Q: What is the target?

A: A CRM domain-containing protein from Myxococcia, possibly just one domain of it. The binder is a nanobody, numbered sequentially along its chain.

Q: These are the starting sequences.

Target: MPLTGKQRRHLRALGHHLEPVVIVGQSGVTEGVIAAVEQALQDHELIKVKINEGPETRQEASARIAEGTGAEQAQLLGRTALYFKKRKEKSKFEKF

Nanobody: QVQLQESGGGLVQAGGSLRLSCAVSGSSISGAVMGWYRQAPGKQREFVASISSLDITLYRDSVKGRFTISRDNAKNTVYLQMNSLKPEDTAVYYCNALIPLSDDSDDFEEYWGQGTQVTVSS

A model of the two together, with the target as the first chain:
Amino acid sequence: MPLTGKQRRHLRALGHHLEPVVIVGQSGVTEGVIAAVEQALQDHELIKVKINEGPETRQEASARIAEGTGAEQAQLLGRTALYFKKRKEKSKFEKF
Amino acid sequence: QVQLQESGGGLVQAGGSLRLSCAVSGSSISGAVMGWYRQAPGKQREFVASISSLDITLYRDSVKGRFTISRDNAKNTVYLQMNSLKPEDTAVYYCNALIPLSDDSDDFEEYWGQGTQVTVSS
């Protein structure tokens, strides 16, 4: 189910000061990056990814991550993207 | 004018407990994301805990299980219960509020308190 505008604002506020837990390096969005993001989403449900300069634009990289993981992108600000994927069980976001 | 006022800091021995309070005036916290941050001398301010308007909580990994953030919207106050304190928890603790500019806005206004000192002796 896609996030509503209010849900996106909620996630942006909640994630405002989070530090990135995955970094996309000069090789871009590799299979390894996708796997790392999937694991981080399973662990935390709401994460930031740092997108360093590489072969893709930050828009291309951020979209490939969302597509490859099934996560919702709540924000793309500069070189930082905020992703959300609710766990099916034991979610902190049950009220969403 | 929105103001955040922290209280409850002090000196405590390792293993002890403290409860921080953050009273907010000038705006309701019911729609806000409230948080606690800390800064030790010579270090950057770091995230400790946050709580959303839906009571969704996030914690820094090093405090998870020891610290609990809570909110009381009727008292317009946010709390941080700190148990099993360690010397590495020594810092100035700051209350933070991200308050929506309006019900229809995608933006927040950010406010910080003045901070309260927590010192944990070994």
């Amino acid at each position: 189910m896609p996030l509503t505008g209010k849900q996106r604002r909620h996630l942006r506020a909640l994630g405002h000061h989070l530090e990135p837990v995955v970094i996309v390096g000069q090789s871009g969005v590799t299979e390894g990056v996708i796997a790392a993001v999937e694991q981080a989403l399973q662990d935390h449900e709401l994460i930031k990814v740092k997108i360093n300069e590489g072969p893709e634009t930050r828009q291309e990289a951020s979209a490939r991550i969302a597509e490859g993981t099934g996560a919702e992108q709540a924000q793309l600000l500069g070189r930082t993207a905020l992703y959300f994927k609710k766990r099916k069980e034991k979610s902190k976001f049950e009220k969403f | 004018q929105v103001q955040l006022q922290e209280s409850g800091g002090g000196l405590v021995q390792a293993g002890g407990s403290l409860r921080l309070s953050c009273a907010v005036s000038g705006s309701s916290i019911s729609g806000a994301v409230m948080g606690w941050y800390r800064q030790a001398p010579g270090k950057q301010r770091e995230f400790v805990a946050s709580i959303s308007s839906l009571d969704i909580t996030l914690y820094r990994d090093s405090v998870k299980g020891r610290f609990t953030i809570s909110r009381d919207n009727a008292k317009n106050t946010v709390y941080l219960q700190m148990n099993s304190l360690k010397p590495e928890d020594t810092a100035v603790y700051y209350c933070n509020a991200l308050i929506p500019l309006s019900d229809d806005s995608d933006d927040f206004e950010e406010y910080w308190g003045q901070g309260t000192q927590v010192t944990v002796s070994s």

Where is the site?

A: Mostly on a helical stretch of the target that includes Arg9, His10, Arg12, Ala13, Leu14, His16 and His17. Nearby are Leu18, His44, the strand residue Leu46, and a loop bearing Lys92, Phe93, Lys95 and Phe96. All structures and binding effects here, however believable, are computed rather than measured.

Q: Each mutant is compared with the reference, the best nanobody so far. Will the target be bound less tightly after P100F?

A: No, more tightly, by prediction. Pro100 in CDR3 only grazes target Arg9, whereas Phe100 packs against Arg9 and Ala13. The ring probably covers exposed helix surface, outweighing the contact lost between binder Leu58 and target Leu18. This mutant becomes the reference.

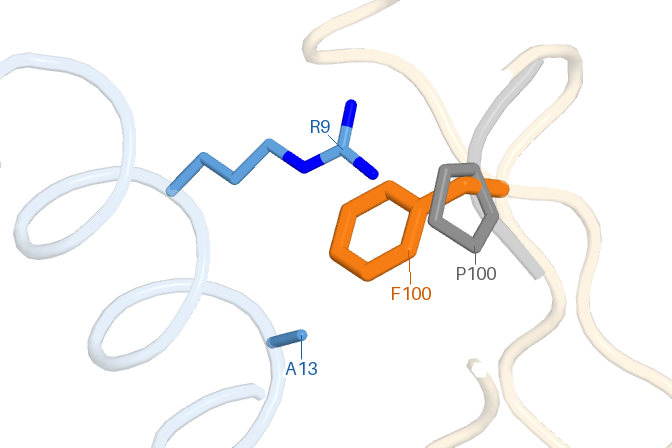
P100F beside target Arg9 and Ala13, with the old side chain gray, the new one orange and target residues blue. In every panel, a dashed line is a polar contact in that particular model; the text goes by what most predictions agree on, which may be fewer bonds.

Q: Does S53D/L54F impair binding?

A: Yes, predicted binding is impaired. In CDR2, Asp53 brushes target His10 as serine does, and Phe54 keeps leucine's partners, His10 and Phe96. Binder Lys64 also comes near target Lys92, a potentially repulsive pairing. Neither mutation can be singled out from this mutant.

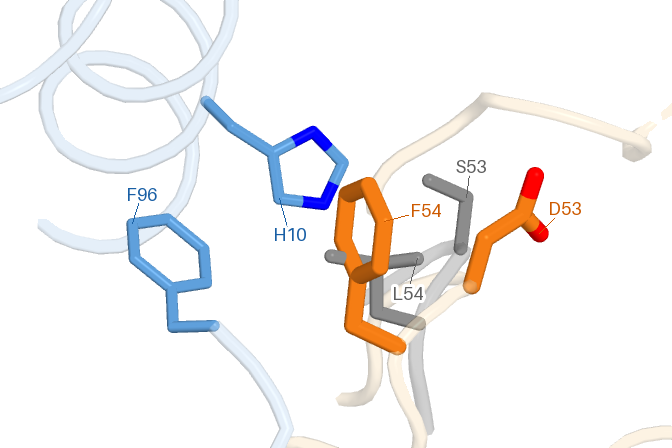
S53D/L54F with target His10 and Phe96.

Q: Does S52T/F108Y bind more tightly or more loosely than the reference?

A: Far more loosely, the prediction says. In the reference, Ser52 of CDR2 hydrogen-bonds to target His10, and Phe108 of CDR3 rests on Ala13 and His16. The mutant has no reliable pose, so whether the added methyl or hydroxyl is responsible stays unknown.

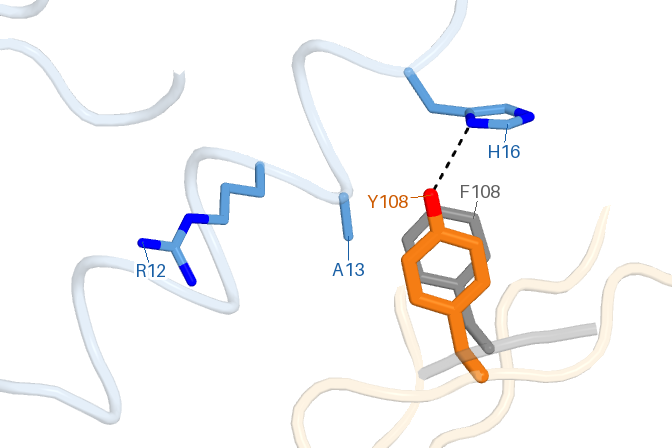
F108Y with target Arg12, Ala13 and His16.

Q: Does L54N/F100L compromise binding?

A: Yes, severely in the model. Asn54 gives up leucine's packing on target His10 and scarcely reaches Phe96. Leu100 meets His10 instead of Arg9 and Ala13, and binder Ile56 loses target Leu14. Reduced hydrophobic cover at both positions is a plausible cause.

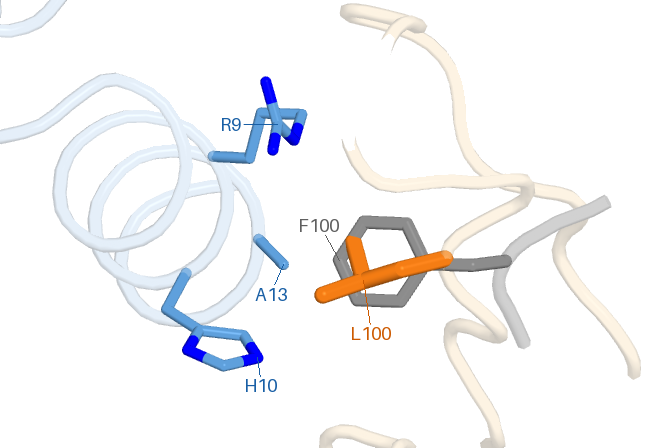
F100L with target Arg9, His10 and Ala13.

Q: Will the target be bound less tightly after S53D alone?

A: Yes, less tightly, as computed. Serine's light touch on target His10 disappears, and Asp53 finds no lasting partner. An unpaired charge beside the interface may be costly.

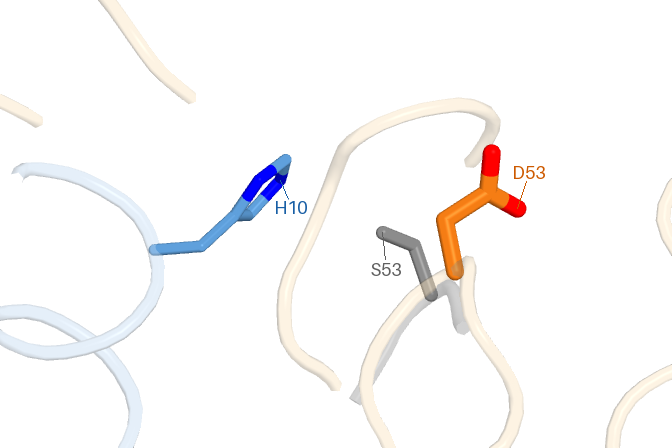
S53D with target His10.

Q: Does L54F alone impair binding?

A: Yes, it is predicted to. Phe54 retains target His10 and Phe96 and adds Gln7, while binder Ser52 gains target Leu14. These extra contacts do not explain the loss.

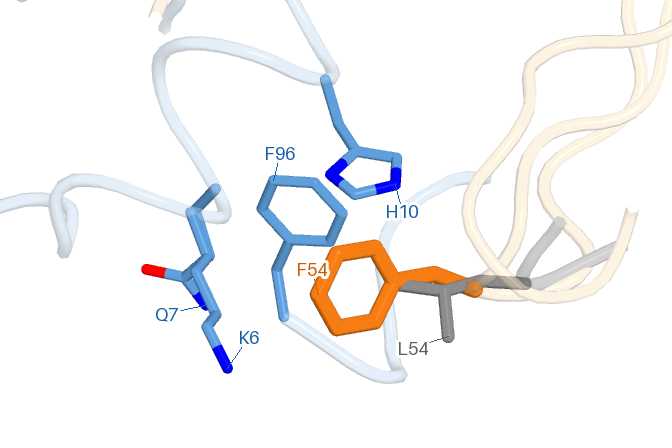
L54F with target Lys6, Gln7, His10 and Phe96.

Q: Does G31D/L58F bind more tightly or more loosely?

A: More tightly, by prediction. Gly31 in CDR1 has no stable contact, but Asp31 forms a salt bridge with target Arg9. In CDR2, Leu58 reaches only target Leu14, while Phe58 also covers Leu18, Leu46, Lys92 and Phe93, a largely hydrophobic patch suited to a ring. Target His17 trades its hydrogen bond with binder Glu110 for one with framework Tyr37, and gains packing from Phe47. Either mutation or both could be responsible, and both enter the reference.

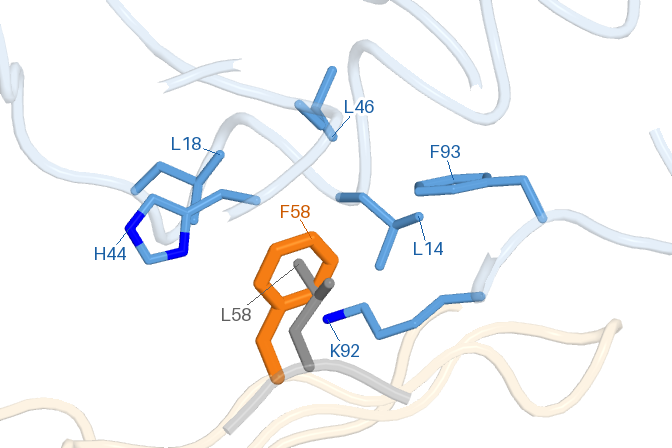
L58F with target Leu14, Leu18, His44, Leu46, Lys92 and Phe93.

Q: Does L54F compromise binding relative to this new reference?

A: Yes, the modelled loss is large. Phe54 lies against target His10 and Phe96, just as leucine does. The contacts offer no explanation, though the ring may fit poorly among its present neighbors.

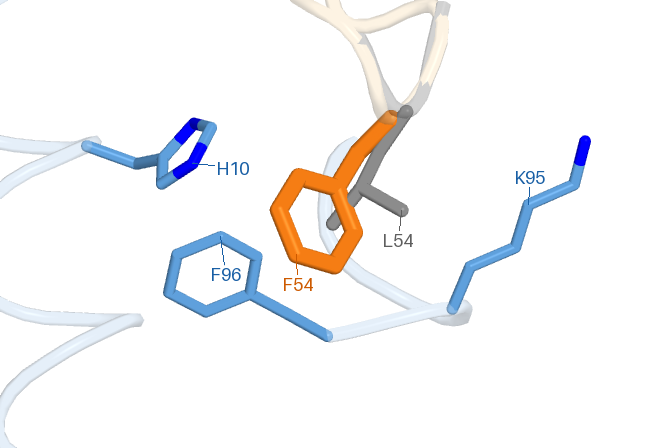
L54F with target His10, Lys95 and Phe96.

Q: Will the target be bound less tightly after V33Q/I56L?

A: Yes, much less tightly, as predicted, with no dependable pose. In the reference, Val33 of CDR1 sits on target Ala13, and Ile56 of CDR2 on Leu14, Lys92 and Phe93. A longer polar chain or different branching could disturb this packing, but the two effects cannot be separated.

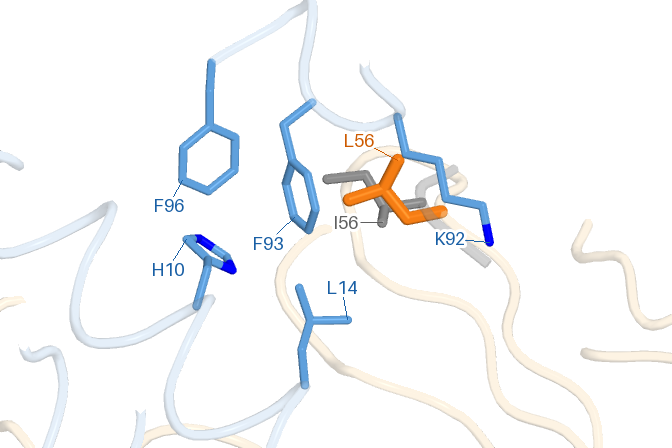
I56L with target His10, Leu14, Lys92, Phe93 and Phe96.

Q: Does S53R/F58Y impair binding?

A: Yes, computed binding is badly impaired. Arg53 packs more fully on target His10 than serine does. Tyr58 keeps Leu14, contacts His44 and hydrogen-bonds to its backbone, but abandons Leu18, Leu46, Lys92 and Phe93. The hydroxyl may draw the ring off that patch, and Arg53 adds positive charge near an already basic surface.

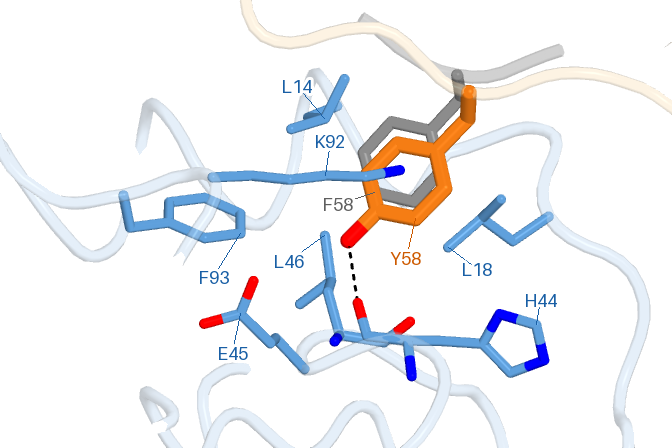
F58Y with target Leu14, Leu18, His44, Glu45, Leu46, Lys92 and Phe93.

Q: Does S105W bind more tightly or more loosely?

A: Far more loosely, in the model. The backbone hydrogen bond from this CDR3 position moves from target Arg9 to Arg12. Binder Leu98 loses its packing on target His17, and binder Glu110 its packing on His16, suggesting that the bulky indole displaces the loop.

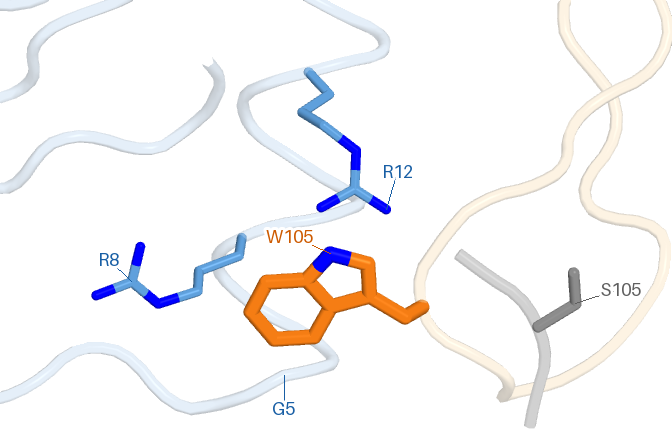
S105W, with the old binder laid onto the new pose, near target Gly5, Arg8 and Arg12.

Q: Does V33A/D106Y compromise binding?

A: Yes, heavily by prediction, and no trustworthy pose emerges. Alanine trims the valine that rests on target Ala13. Tyrosine removes the CDR3 charge with which Asp106 forms a salt bridge to target Arg12. Either loss could matter.

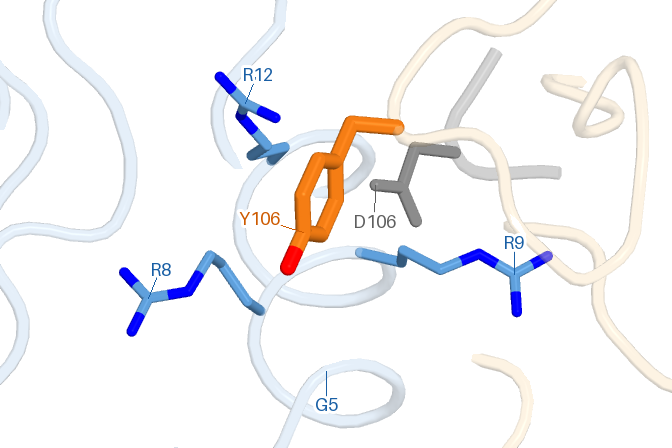
D106Y with target Gly5, Arg8, Arg9 and Arg12.

Q: Will the target be bound less tightly after L54Q/F100M?

A: Yes, far less tightly, as modelled. The mutant puts a polar amide where Leu54 meets target His10 and Phe96, and a flexible chain where Phe100 covers Arg9 and Ala13. Both might weaken packing, but the pose is too uncertain to tell.

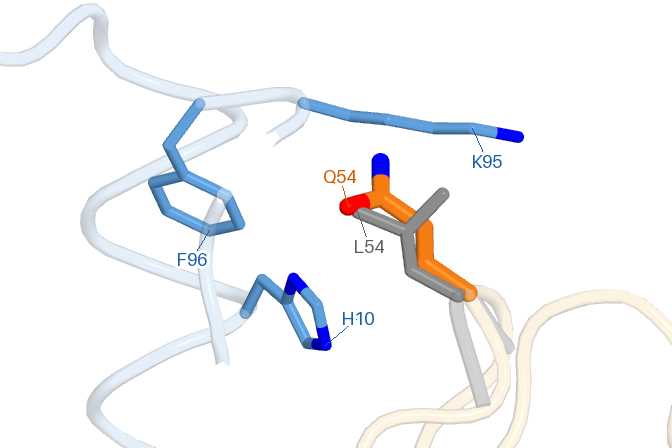
L54Q with target His10, Lys95 and Phe96.

Q: Does S52G/L54F impair binding?

A: No, it improves predicted binding. Gly52 lacks serine's hydrogen bond to target His10 and only skims His10 and Leu14. Binder Ser53 takes over, packing on His10 and forming a backbone hydrogen bond with it. Phe54 lies on target Lys95 and Phe96 instead of His10 and Phe96, while target Leu14 gains binder Val33 and loses Ile56. Since L54F alone fares worse, glycine plausibly lets CDR2 settle around the ring, although S52G is untested by itself. Both mutations join the reference.

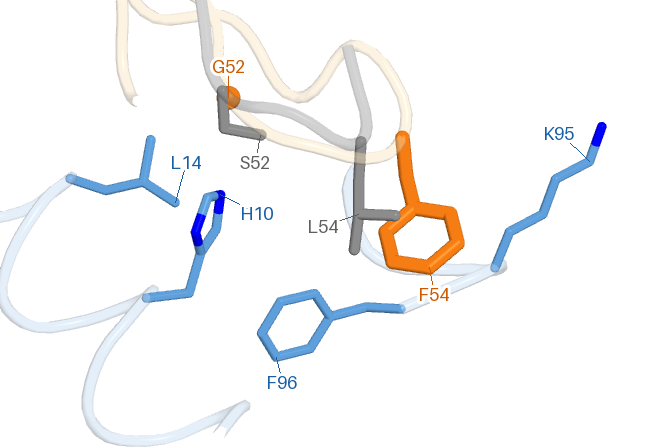
S52G/L54F with target His10, Leu14, Lys95 and Phe96.

Q: Does F100A bind more tightly or more loosely?

A: More loosely, by prediction. Ala100 still touches target Arg9 but no longer Ala13. Binder Tyr37 loses target His17 and binder Phe58 loses Leu18, and new contacts elsewhere apparently do not compensate. The ring at 100 seems to help seat the wider interface.

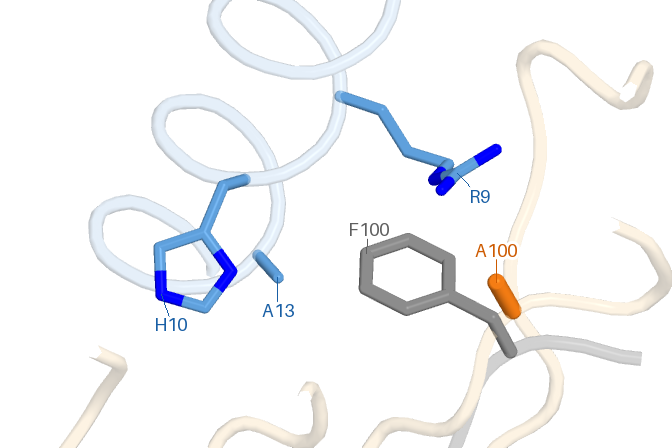
F100A with target Arg9, His10 and Ala13.

Q: Does G52N/F100W compromise binding?

A: Yes, the computed drop is steep. Asn52 hydrogen-bonds to target His10 and packs on Leu14, and Trp100 adds His10 to phenylalanine's Arg9 and Ala13. However, binder Ser53 loses its hold on His10, and Phe47 leaves target His17. Two larger side chains may crowd His10.

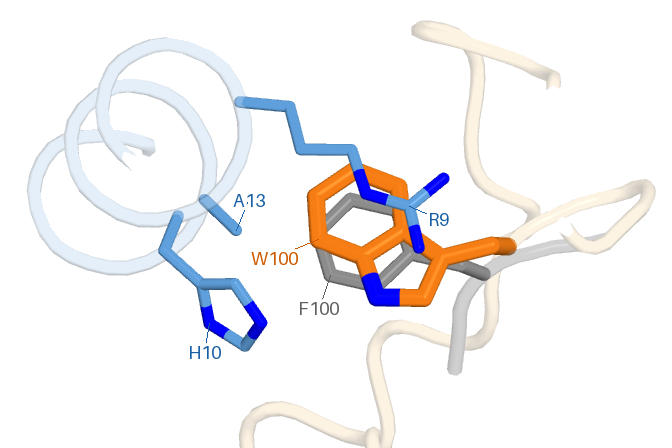
F100W with target Arg9, His10 and Ala13.

Q: Will the target be bound less tightly after G52D/F100P?

A: Yes, much less tightly in the prediction, which yields no credible pose. Asp52 brings bulk and charge where glycine skims target His10 and Leu14, and proline removes the ring covering Arg9 and Ala13. The earlier comparison favors phenylalanine over proline, but the aspartate's share is unknown.

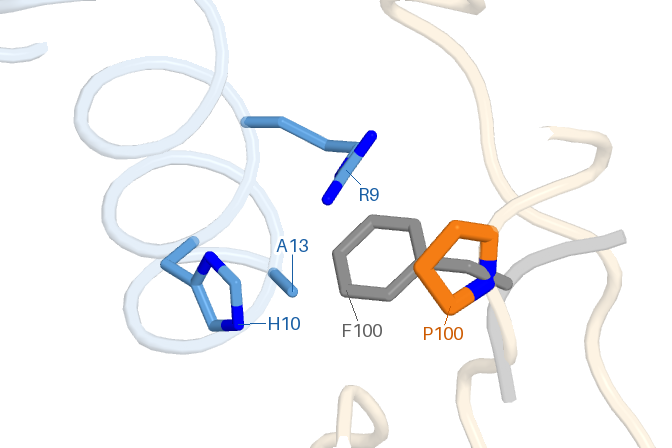
F100P with target Arg9, His10 and Ala13.

Q: Which design is best overall?

A: The one carrying G31D/S52G/L54F/L58F/P100F. It is predicted to bind far better than the starting nanobody, with a confidently modelled interface.

Final nanobody: QVQLQESGGGLVQAGGSLRLSCAVSGSSISDAVMGWYRQAPGKQREFVASIGSFDITFYRDSVKGRFTISRDNAKNTVYLQMNSLKPEDTAVYYCNALIFLSDDSDDFEEYWGQGTQVTVSS

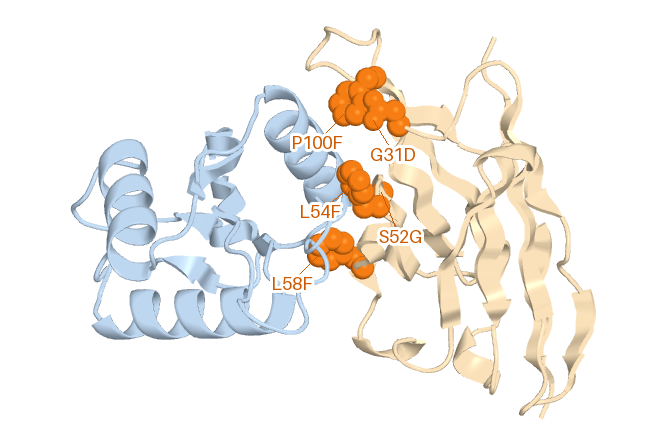
The final complex, target pale blue and binder pale orange, with side chains that differ from the start as orange spheres.

Q: What does this target want from a binder?

A: The predictions favor hydrophobic cover with acidic partners for its arginines. Binder Phe100 covers target Arg9 and Ala13, Phe58 occupies the patch around Leu14, Leu18 and Leu46, and Phe54 meets Lys95 and Phe96, helping only in the company of Gly52. Asp31 and Asp106 pair with target Arg9 and Arg12, while the CDR3 backbone hydrogen-bonds to Arg9. Binder Val33, Ile56, Leu98 and Phe108 supply further packing, and Tyr37 and Phe47 engage target His17.

The predictions disfavor aspartate at binder position 53, tryptophan at 105, proline or alanine at 100, and Phe54 alongside Ser52. Polar residues at 54, tyrosine at 58 and anything larger than serine at 52 also look risky, though they appear only in double mutants. Extra contacts alone do not guarantee tighter predicted binding.